User: How does a nanobody grip a helical surface where greasy side chains lie among lysines and acidic residues? The target is a CarD family transcriptional regulator from Eubacteriales.

Target sequence: MFQKGDFVVYGTVGVCRVEDITTLDMEGVSRDKLYYMLHPWYKENSTVYTPVDNEKAVIRSVLDRETALNLIEEIPALECFETDNDKQREEEYKKALKSCQCREWVRLIKTSYLRAMDRIAQGKKTTMVDDKYFKKAEEELYDELSVSLGIPVDRVKEYIQDRIEGKLIK

Starting nanobody: QVQLQESGGGLVQAGGSLRLSCAGSGRLDIYFAVAWFRQAPGKEREFVSSINWGDGRTVYRDSVKGRFTIARDNAANAVYLQMNSLKPEDTAVYYCAALGIFTRRFYWGQGTQVTVSS

Structure prediction before any mutation:
């Protein structure tokens, strides 16, 4: 059970802070049922309510610093998705995003990037599907690691690369 | 930042072969890929081939498929480009580049000249 002030990843909404745990006074809602009141951390003026006991919700804690650093060290070894066609690839991308797992987001990013290299070699543009999912996966990953590492979101990309290269950084 | 050094360039007659080498001062296996680019006088630098360091997957420019082969050697911390059936249009300075996973920045070598005489 999360506490007020906790940072969580809530489905495809992304990184949220738990602002309150409360009941709702609404028609058709039990006065005994508890909800998390979630505020998307990087989106202004948004509030999301989800039941505390929602078995269908994909919700988890933001990675702690140690786990985030271990993930970063694993990035070079994570394998791209193996896909046979555009339909299967989009299904893998959707699955990766909905999984709310940083490792799967990284795999999506690496897969879309490998495909971008191949298409450029053929004189082609990147695809809309790859671009769409790549952008969403980057956003979700960097938002989370920003919180986990305590660094500005616009510094996360360089931090990841510096860590992978073995540079001494805080 | 890795430092890359190309070698193996030179002058060769059309139909001949050359093997280019790209050696890294630091580990290459932490990059997403190592690629070869080339630049002829007065032209823009163009992609030739790449190898994904993790799974060994390769990509080739269509005009070099079947003639060029890219390979990696983890023990030597190097990448090679075997160039067969060379044509005068392959004449260029060949550059090795390492590609950062998330910065998407190329870290370039100094280049090696390949000249194919007719």
């Amino acid at each position: 059970m999360f506490q007020k002030g906790d940072f969580v990843v809530y489905g495809t909404v992304g990184v949220c802070r738990v602002e309150d745990i409360t009941t709702l006074d609404m028609e058709g809602v039990s006065r005994d049922k508890l909800y998390y009141m979630l505020h998307p951390w990087y989106k202004e003026n948004s509030t999301v309510y989800t039941p505390v006991d929602n078995e269908k919700a994909v919700i988890r804690s933001v990675l702690d610093r140690e786990t985030a650093l271990n993930l970063i060290e694993e990035i070079p070894a994570l394998e791209c998705f193996e896909t046979d066609n555009d339909k299967q690839r989009e299904e893998e991308y959707k699955k990766a995003l909905k999984s709310c797992q940083c490792r799967e987001w990284v795999r999506l990013i690496k897969t879309s990037y490998l495909r971008a290299m191949d298409r450029i070699a053929q004189g082609k543009k990147t695809t809309m599907v790859d671009d769409k999912y790549f952008k969403k996966a980057e956003e979700e990953l960097y938002d989370e690691l920003s919180v986990s590492l305590g660094i500005p979101v616009d510094r996360v990309k360089e931090y990841i690369q510096d860590r992978i290269e073995g540079k001494l950084i805080k | 930042q890795v430092q890359l050094q190309e070698s193996g360039g030179g002058l060769v007659q059309a139909g001949g072969s050359l093997r280019l080498s790209c050696a890294g001062s630091g580990r290459l296996d932490i990059y997403f890929a190592v690629a070869w680019f080339r630049q002829a006088p007065g032209k823009e630098r163009e992609f030739v081939s790449s190898i994904n360091w993790g799974d060994g997957r390769t990509v080739y420019r269509d005009s070099v498929k079947g003639r060029f082969t890219i390979a990696r050697d983890n023990a030597a911390n190097a990448v090679y480009l075997q160039m067969n059936s060379l044509k005068p249009e392959d004449t260029a300075v060949y550059y090795c580049a390492a590609l950062g996973i998330f910065t998407r920045r190329f870290y370039w070598g100094q280049g090696t000249q390949v000249t194919v005489s007719s």

Advisor: It has to cover the nonpolar patches without burying charges that lack partners. At the start, the binder's CDR1 meets target K110, Y113, L114, I164 and E165, CDR2 lies by L114 and D118, and CDR3 reaches toward I75, Y142 and Q161. Numbering runs sequentially along each chain, without an antibody scheme. The structures here are predictions, and every statement about binding is inferred from them, with nothing measured.

User: What does V59->K in the binder's CDR2 do?

Advisor: It ranks lower, so V59 stays. Valine rests against target D118, and lysine might seem a natural partner for that acid, but the variant has no reliable predicted placement. Perhaps the longer side chain lacks room.

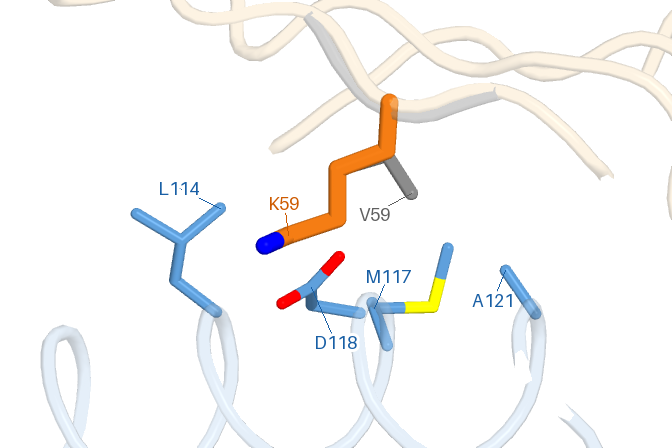
V59->K is overlaid on the earlier pose near target L114, M117, D118 and A121, with the old side chain gray, the new one orange and target residues blue. Throughout, dashed lines are the polar contacts of just the one model drawn; the text follows the consensus of the predictions, so the two can differ.

User: And F32->L in CDR1?

Advisor: Predicted affinity rises sharply, making this the best design so far. Phenylalanine touches target K110, Y113 and L114, and leucine keeps K110 and Y113. Nearby contacts shift, with binder I101 trading target P76 for K110 and binder F102 trading I109 for I164. The smaller, flexible side chain may let both loops settle better.

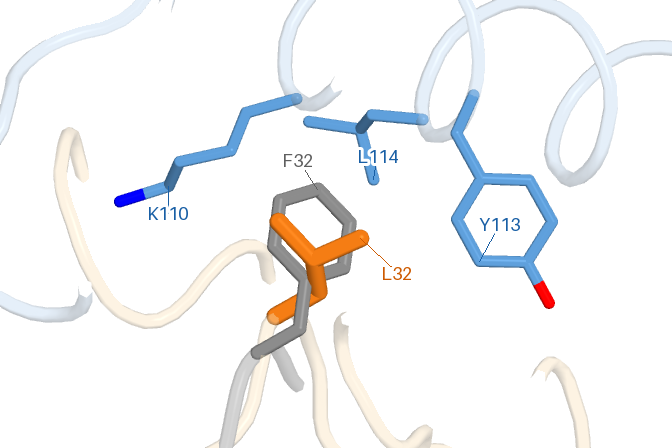
F32->L is shown with target K110, Y113 and L114.

User: What about F102->Q in CDR3?

Advisor: That ranks far lower and is dropped. The ring sits among target I75, Y142, I160 and I164, while its backbone hydrogen-bonds to Q161. With glutamine, no dependable pose emerges. A long polar side chain probably suits this greasy pocket poorly.

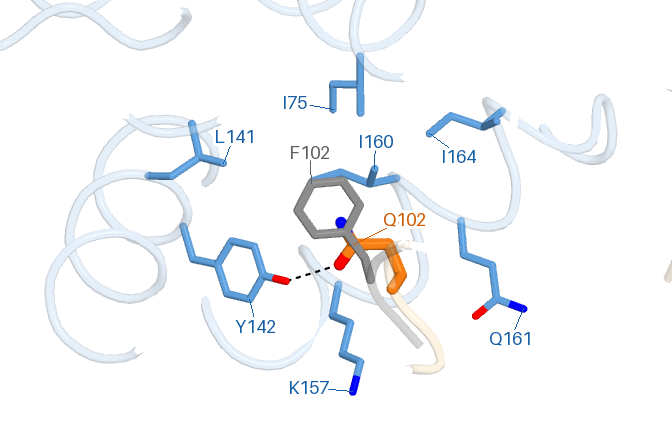
F102->Q appears among target I75, Y142, I160, Q161 and I164.

User: Does I30->V in CDR1 matter?

Advisor: The ranking hardly moves, so I30 remains. Both residues touch target P76, I164 and E165, which suggests that isoleucine's extra carbon is dispensable.

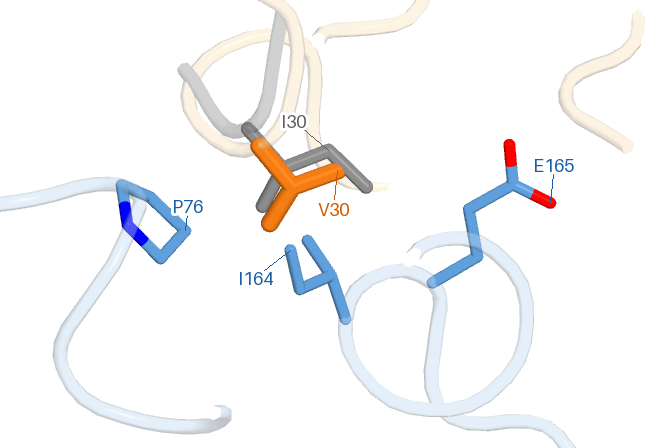
I30->V is drawn beside target P76, I164 and E165.

User: How does G100->P/F102->T in CDR3 fare?

Advisor: It ranks about level and is not kept. Glycine only grazes target Y113, whereas proline makes a backbone hydrogen bond to it and touches Q161. Threonine gives up I75, Y142 and I164 but hydrogen-bonds to Q161 and the K157 backbone. Binder R104 also loses its salt bridge to target E138. The new bonds may offset these losses.

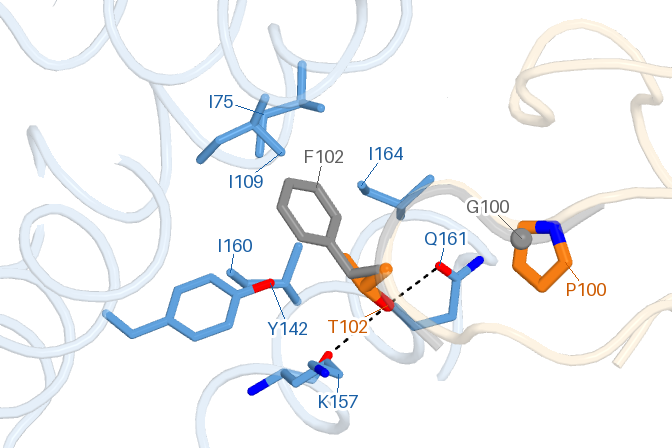
G100->P/F102->T is shown with target I75, Y142, K157, I160 and Q161.

User: Suppose all three loops change, with I30->V/N52->E/G100->A?

Advisor: Predicted affinity rises, and all three changes enter the best design so far. V30 keeps target I164 and E165 but leaves P76, and E52 touches L114 as asparagine did. A100 now leans on target Q161 and may also stiffen CDR3. Valine alone was neutral, which points toward the other two changes without separating them.

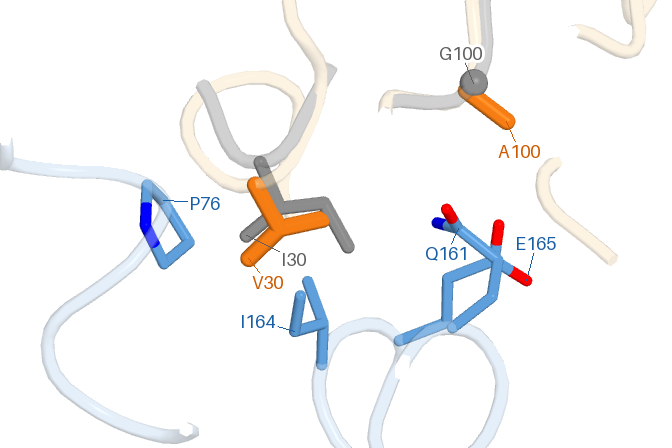
I30->V and G100->A are pictured with target P76, Q161, I164 and E165.

User: From there, L99->M/A100->P in CDR3?

Advisor: There is no real difference in rank, and neither is adopted. Methionine meets target M117 as leucine does, and proline takes over alanine's contact with Q161. These nonpolar replacements seem to do the same jobs.

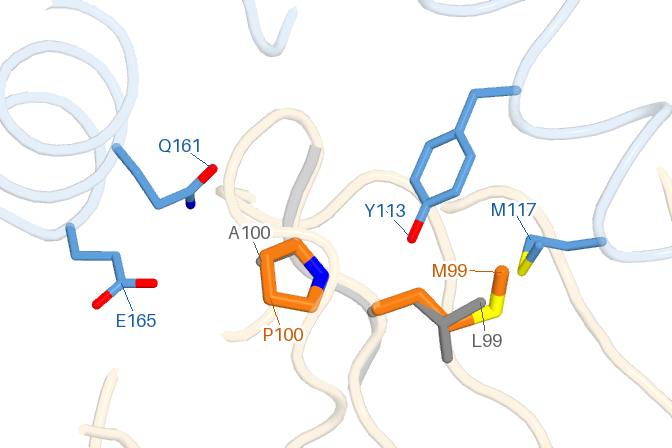
L99->M/A100->P appears near target Y113, M117 and Q161.

User: What happens with V30->F?

Advisor: Predicted affinity falls, so valine stays. The ring keeps target I164 but loses E165, although binder Y31 gains a hydrogen bond to that glutamate. Since valine and isoleucine both serve here, an aromatic ring may be too bulky.

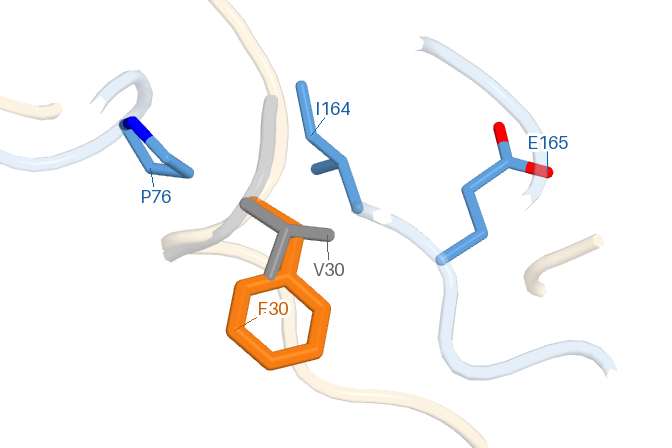
V30->F is shown against target P76, I164 and E165.

User: And R57->A/L99->I, in CDR2 and CDR3?

Advisor: The variant ties, roughly, and is set aside. Alanine loses arginine's salt bridge to target E82 and its hydrogen bond to the F81 backbone. Isoleucine keeps M117 and adds Y113. Either those polar bonds are worth little or the added contact compensates.

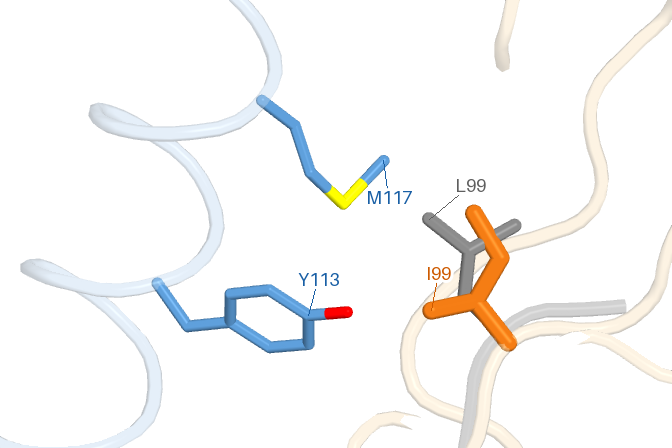
L99->I is drawn with target Y113 and M117.

User: What does F102->I do?

Advisor: Predicted affinity holds steady, and F102 remains. Isoleucine keeps target I75, Y142, I160 and the backbone bond to Q161. It loses I109, L141 and I164 but lies against K157 and Q161. The pocket apparently does not require an aromatic ring.

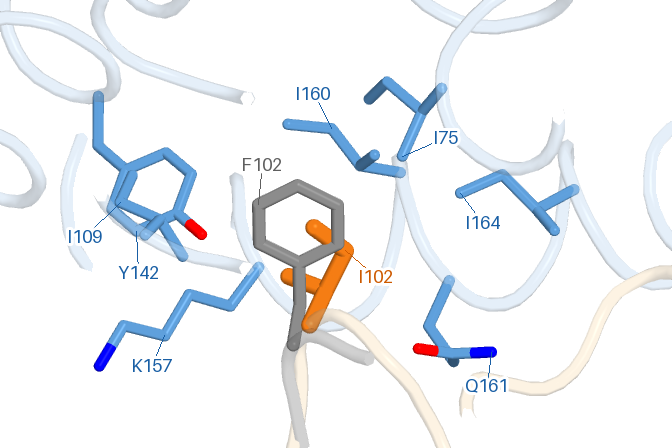
F102->I sits among target I75, Y142, K157, I160 and Q161.

User: How about E52->R/D55->N/A100->G, mostly in CDR2?

Advisor: It ranks much lower and is discarded. Arginine keeps target L114 and gains a salt bridge to E82. Asparagine removes a like-charge pairing with E79, but also the contact with it and a hydrogen bond to the C80 backbone. Glycine merely brushes Y113 and Q161. Those lost contacts may outweigh the better-matched charges, though no single change can be blamed.

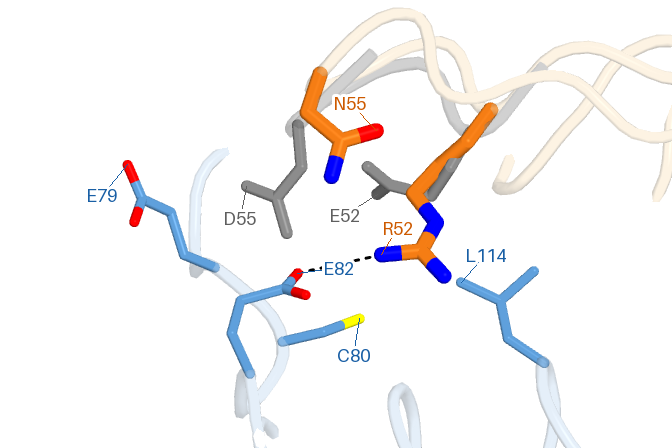
E52->R and D55->N are shown with target E79, C80, E82 and L114.

User: Is anything different with I101->V in CDR3?

Advisor: The rank is essentially unchanged, so I101 stays. The shorter valine loses target K110 but retains the backbone hydrogen bond to Q161, suggesting that the K110 contact contributes little.

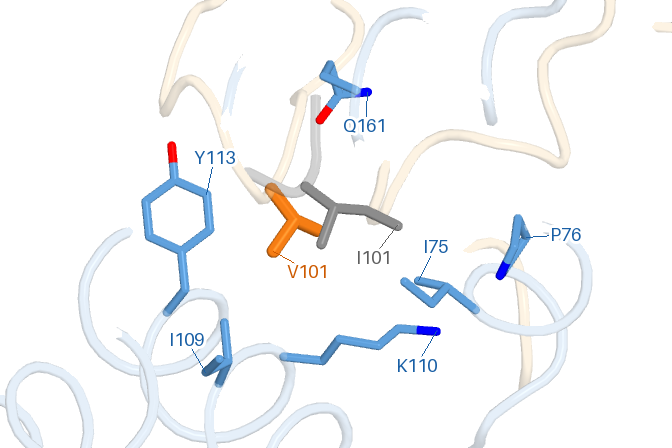
I101->V is pictured near target I75, P76, K110 and Q161.

User: What of I101->W/F102->Y/R105->L, all in CDR3?

Advisor: Predicted affinity drops steeply, and none is kept. The original residues supply the target K110 contact, the pocket filling and a salt bridge to E158, respectively. The variant cannot be placed with confidence. Crowding by tryptophan, a buried hydroxyl and the missing charge are all possible causes.

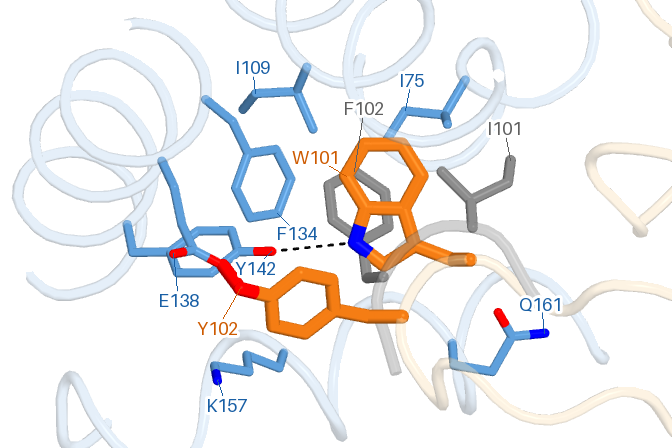
I101->W and F102->Y appear with target I75, F134, Y142 and Q161.

User: And G54->V in CDR2 together with F102->I?

Advisor: This ranks higher and becomes the best design so far. Glycine has no lasting contact, while valine reaches target A77 and E79. I102 fills the pocket, touching I164 as well this time, and binder I101 gains target I75 and P76 while losing its backbone bond to Q161. Because F102->I alone was neutral, valine is the likelier source of the gain, though the two may cooperate.

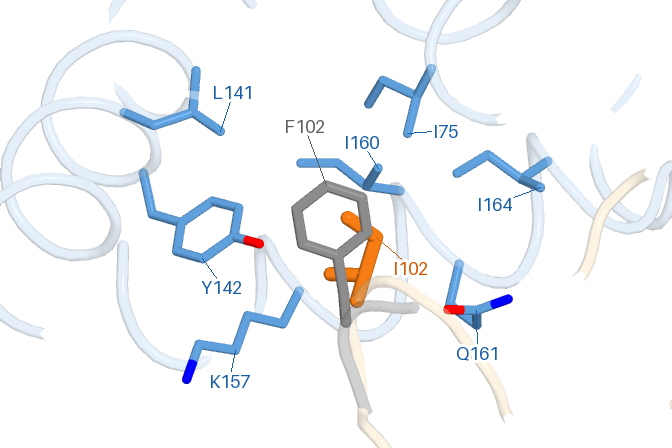
F102->I is shown amid target I75, Y142, K157, I160, Q161 and I164.

User: Where does L99->V/I102->K/R105->Q leave CDR3?

Advisor: The variant ranks far lower, so the earlier residues stay. They contact target M117, the pocket and E158, respectively, and the new sequence yields no trustworthy pose. Burying lysine's charge is a plausible cause, but shortening residue 99 and removing the salt bridge could also contribute.

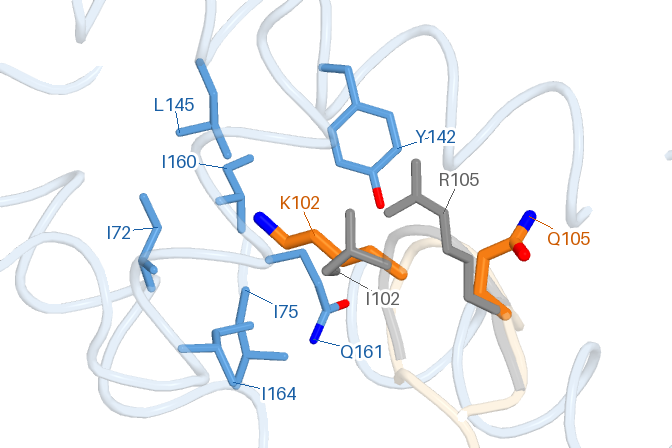
I102->K and R105->Q are overlaid on the earlier pose near target I75, Y142, I160 and Q161.

User: What about D29->S in CDR1?

Advisor: Predicted affinity is much the same, and D29 is retained. Both residues only skim target P76, so the charge here probably matters little.

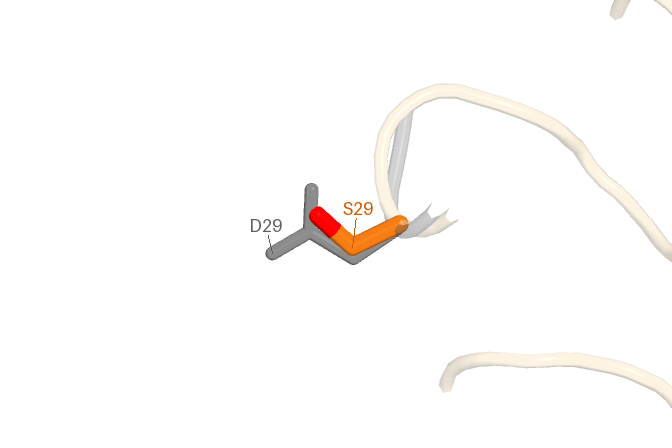
D29->S is shown with no target residue close enough to draw.

User: How does V54->M/F106->Y, in CDR2 and CDR3, compare?

Advisor: It ranks lower and is not carried forward. Methionine keeps target A77 but loses E79, while tyrosine touches M117 as phenylalanine does. Compact valine may fit better, or the added hydroxyl may be costly.

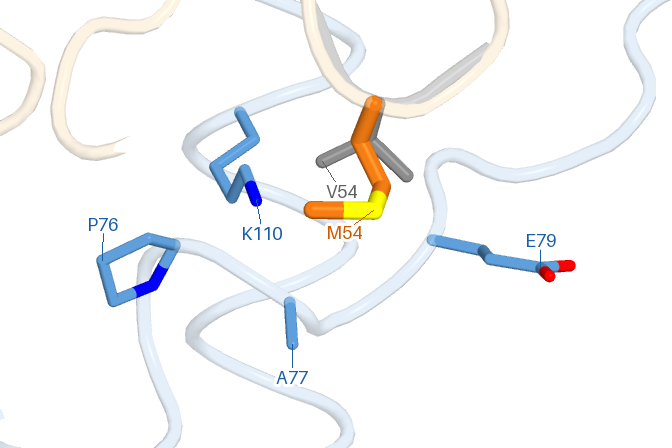
V54->M is drawn with target P76, A77, E79 and K110.

User: And R57->G/I101->P/F106->L?

Advisor: Predicted affinity falls a long way, so these are dropped. Neither residue at 57 holds onto the target here. Proline exchanges target I75, P76 and K110 for I164, and leucine loses M117. Binder I102 also loses its backbone bond to target Q161. Proline may distort CDR3, but its effect is not isolated.

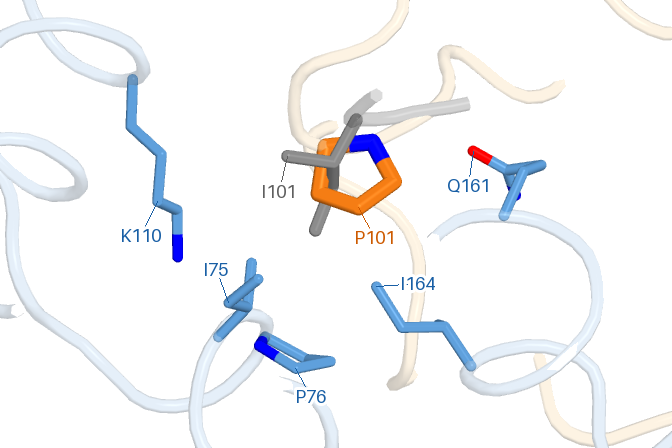
I101->P is shown near target I75, P76, K110, Q161 and I164.

User: Which design comes out best overall, and what does this target want?

Advisor: The best carries I30->V/F32->L/N52->E/G54->V/G100->A/F102->I. It ranks far above the start, with a confidently predicted interface.

Final nanobody: QVQLQESGGGLVQAGGSLRLSCAGSGRLDVYLAVAWFRQAPGKEREFVSSIEWVDGRTVYRDSVKGRFTIARDNAANAVYLQMNSLKPEDTAVYYCAALAIITRRFYWGQGTQVTVSS

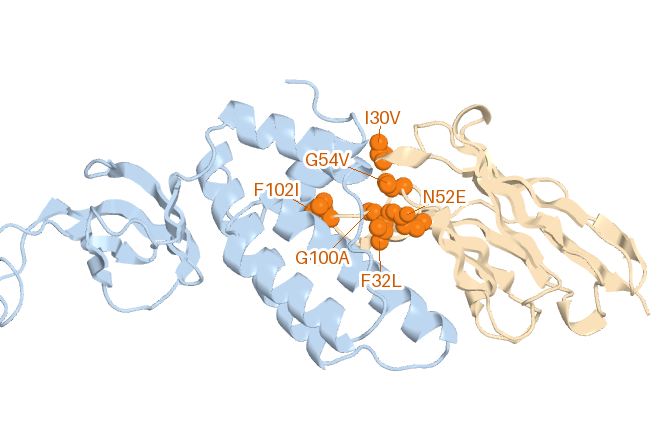
The whole final complex is shown with the target pale blue, the binder pale orange and the side chains that differ from the start as orange spheres.

The predictions favor moderately sized nonpolar side chains at the main contacts. CDR3 carries much of the interface, with isoleucine or phenylalanine at 102 in the pocket of target I75, Y142, I160 and I164, and backbone hydrogen bonds to Q161. Around it, the favored binder has isoleucine or valine at 101, alanine at 100, and an aliphatic residue at 99 beside F106 on target M117. Binder R104 lies against target Y113 and F134, and R105 pairs with E158.

In CDR1, leucine at 32 against target K110 and Y113 gives the clearest single gain, and position 30 suits valine or isoleucine. In CDR2, the predictions favor V54 against target A77 and E79, alongside binder E52, D55 and V59.

They disfavor glutamine at 102, phenylalanine at 30 and lysine at 59. Lysine or tyrosine at 102 and tryptophan or proline at 101 are suspect too, though seen only in combinations. An opposite charge nearby is not enough to raise predicted affinity, so a side chain's fit deserves attention first.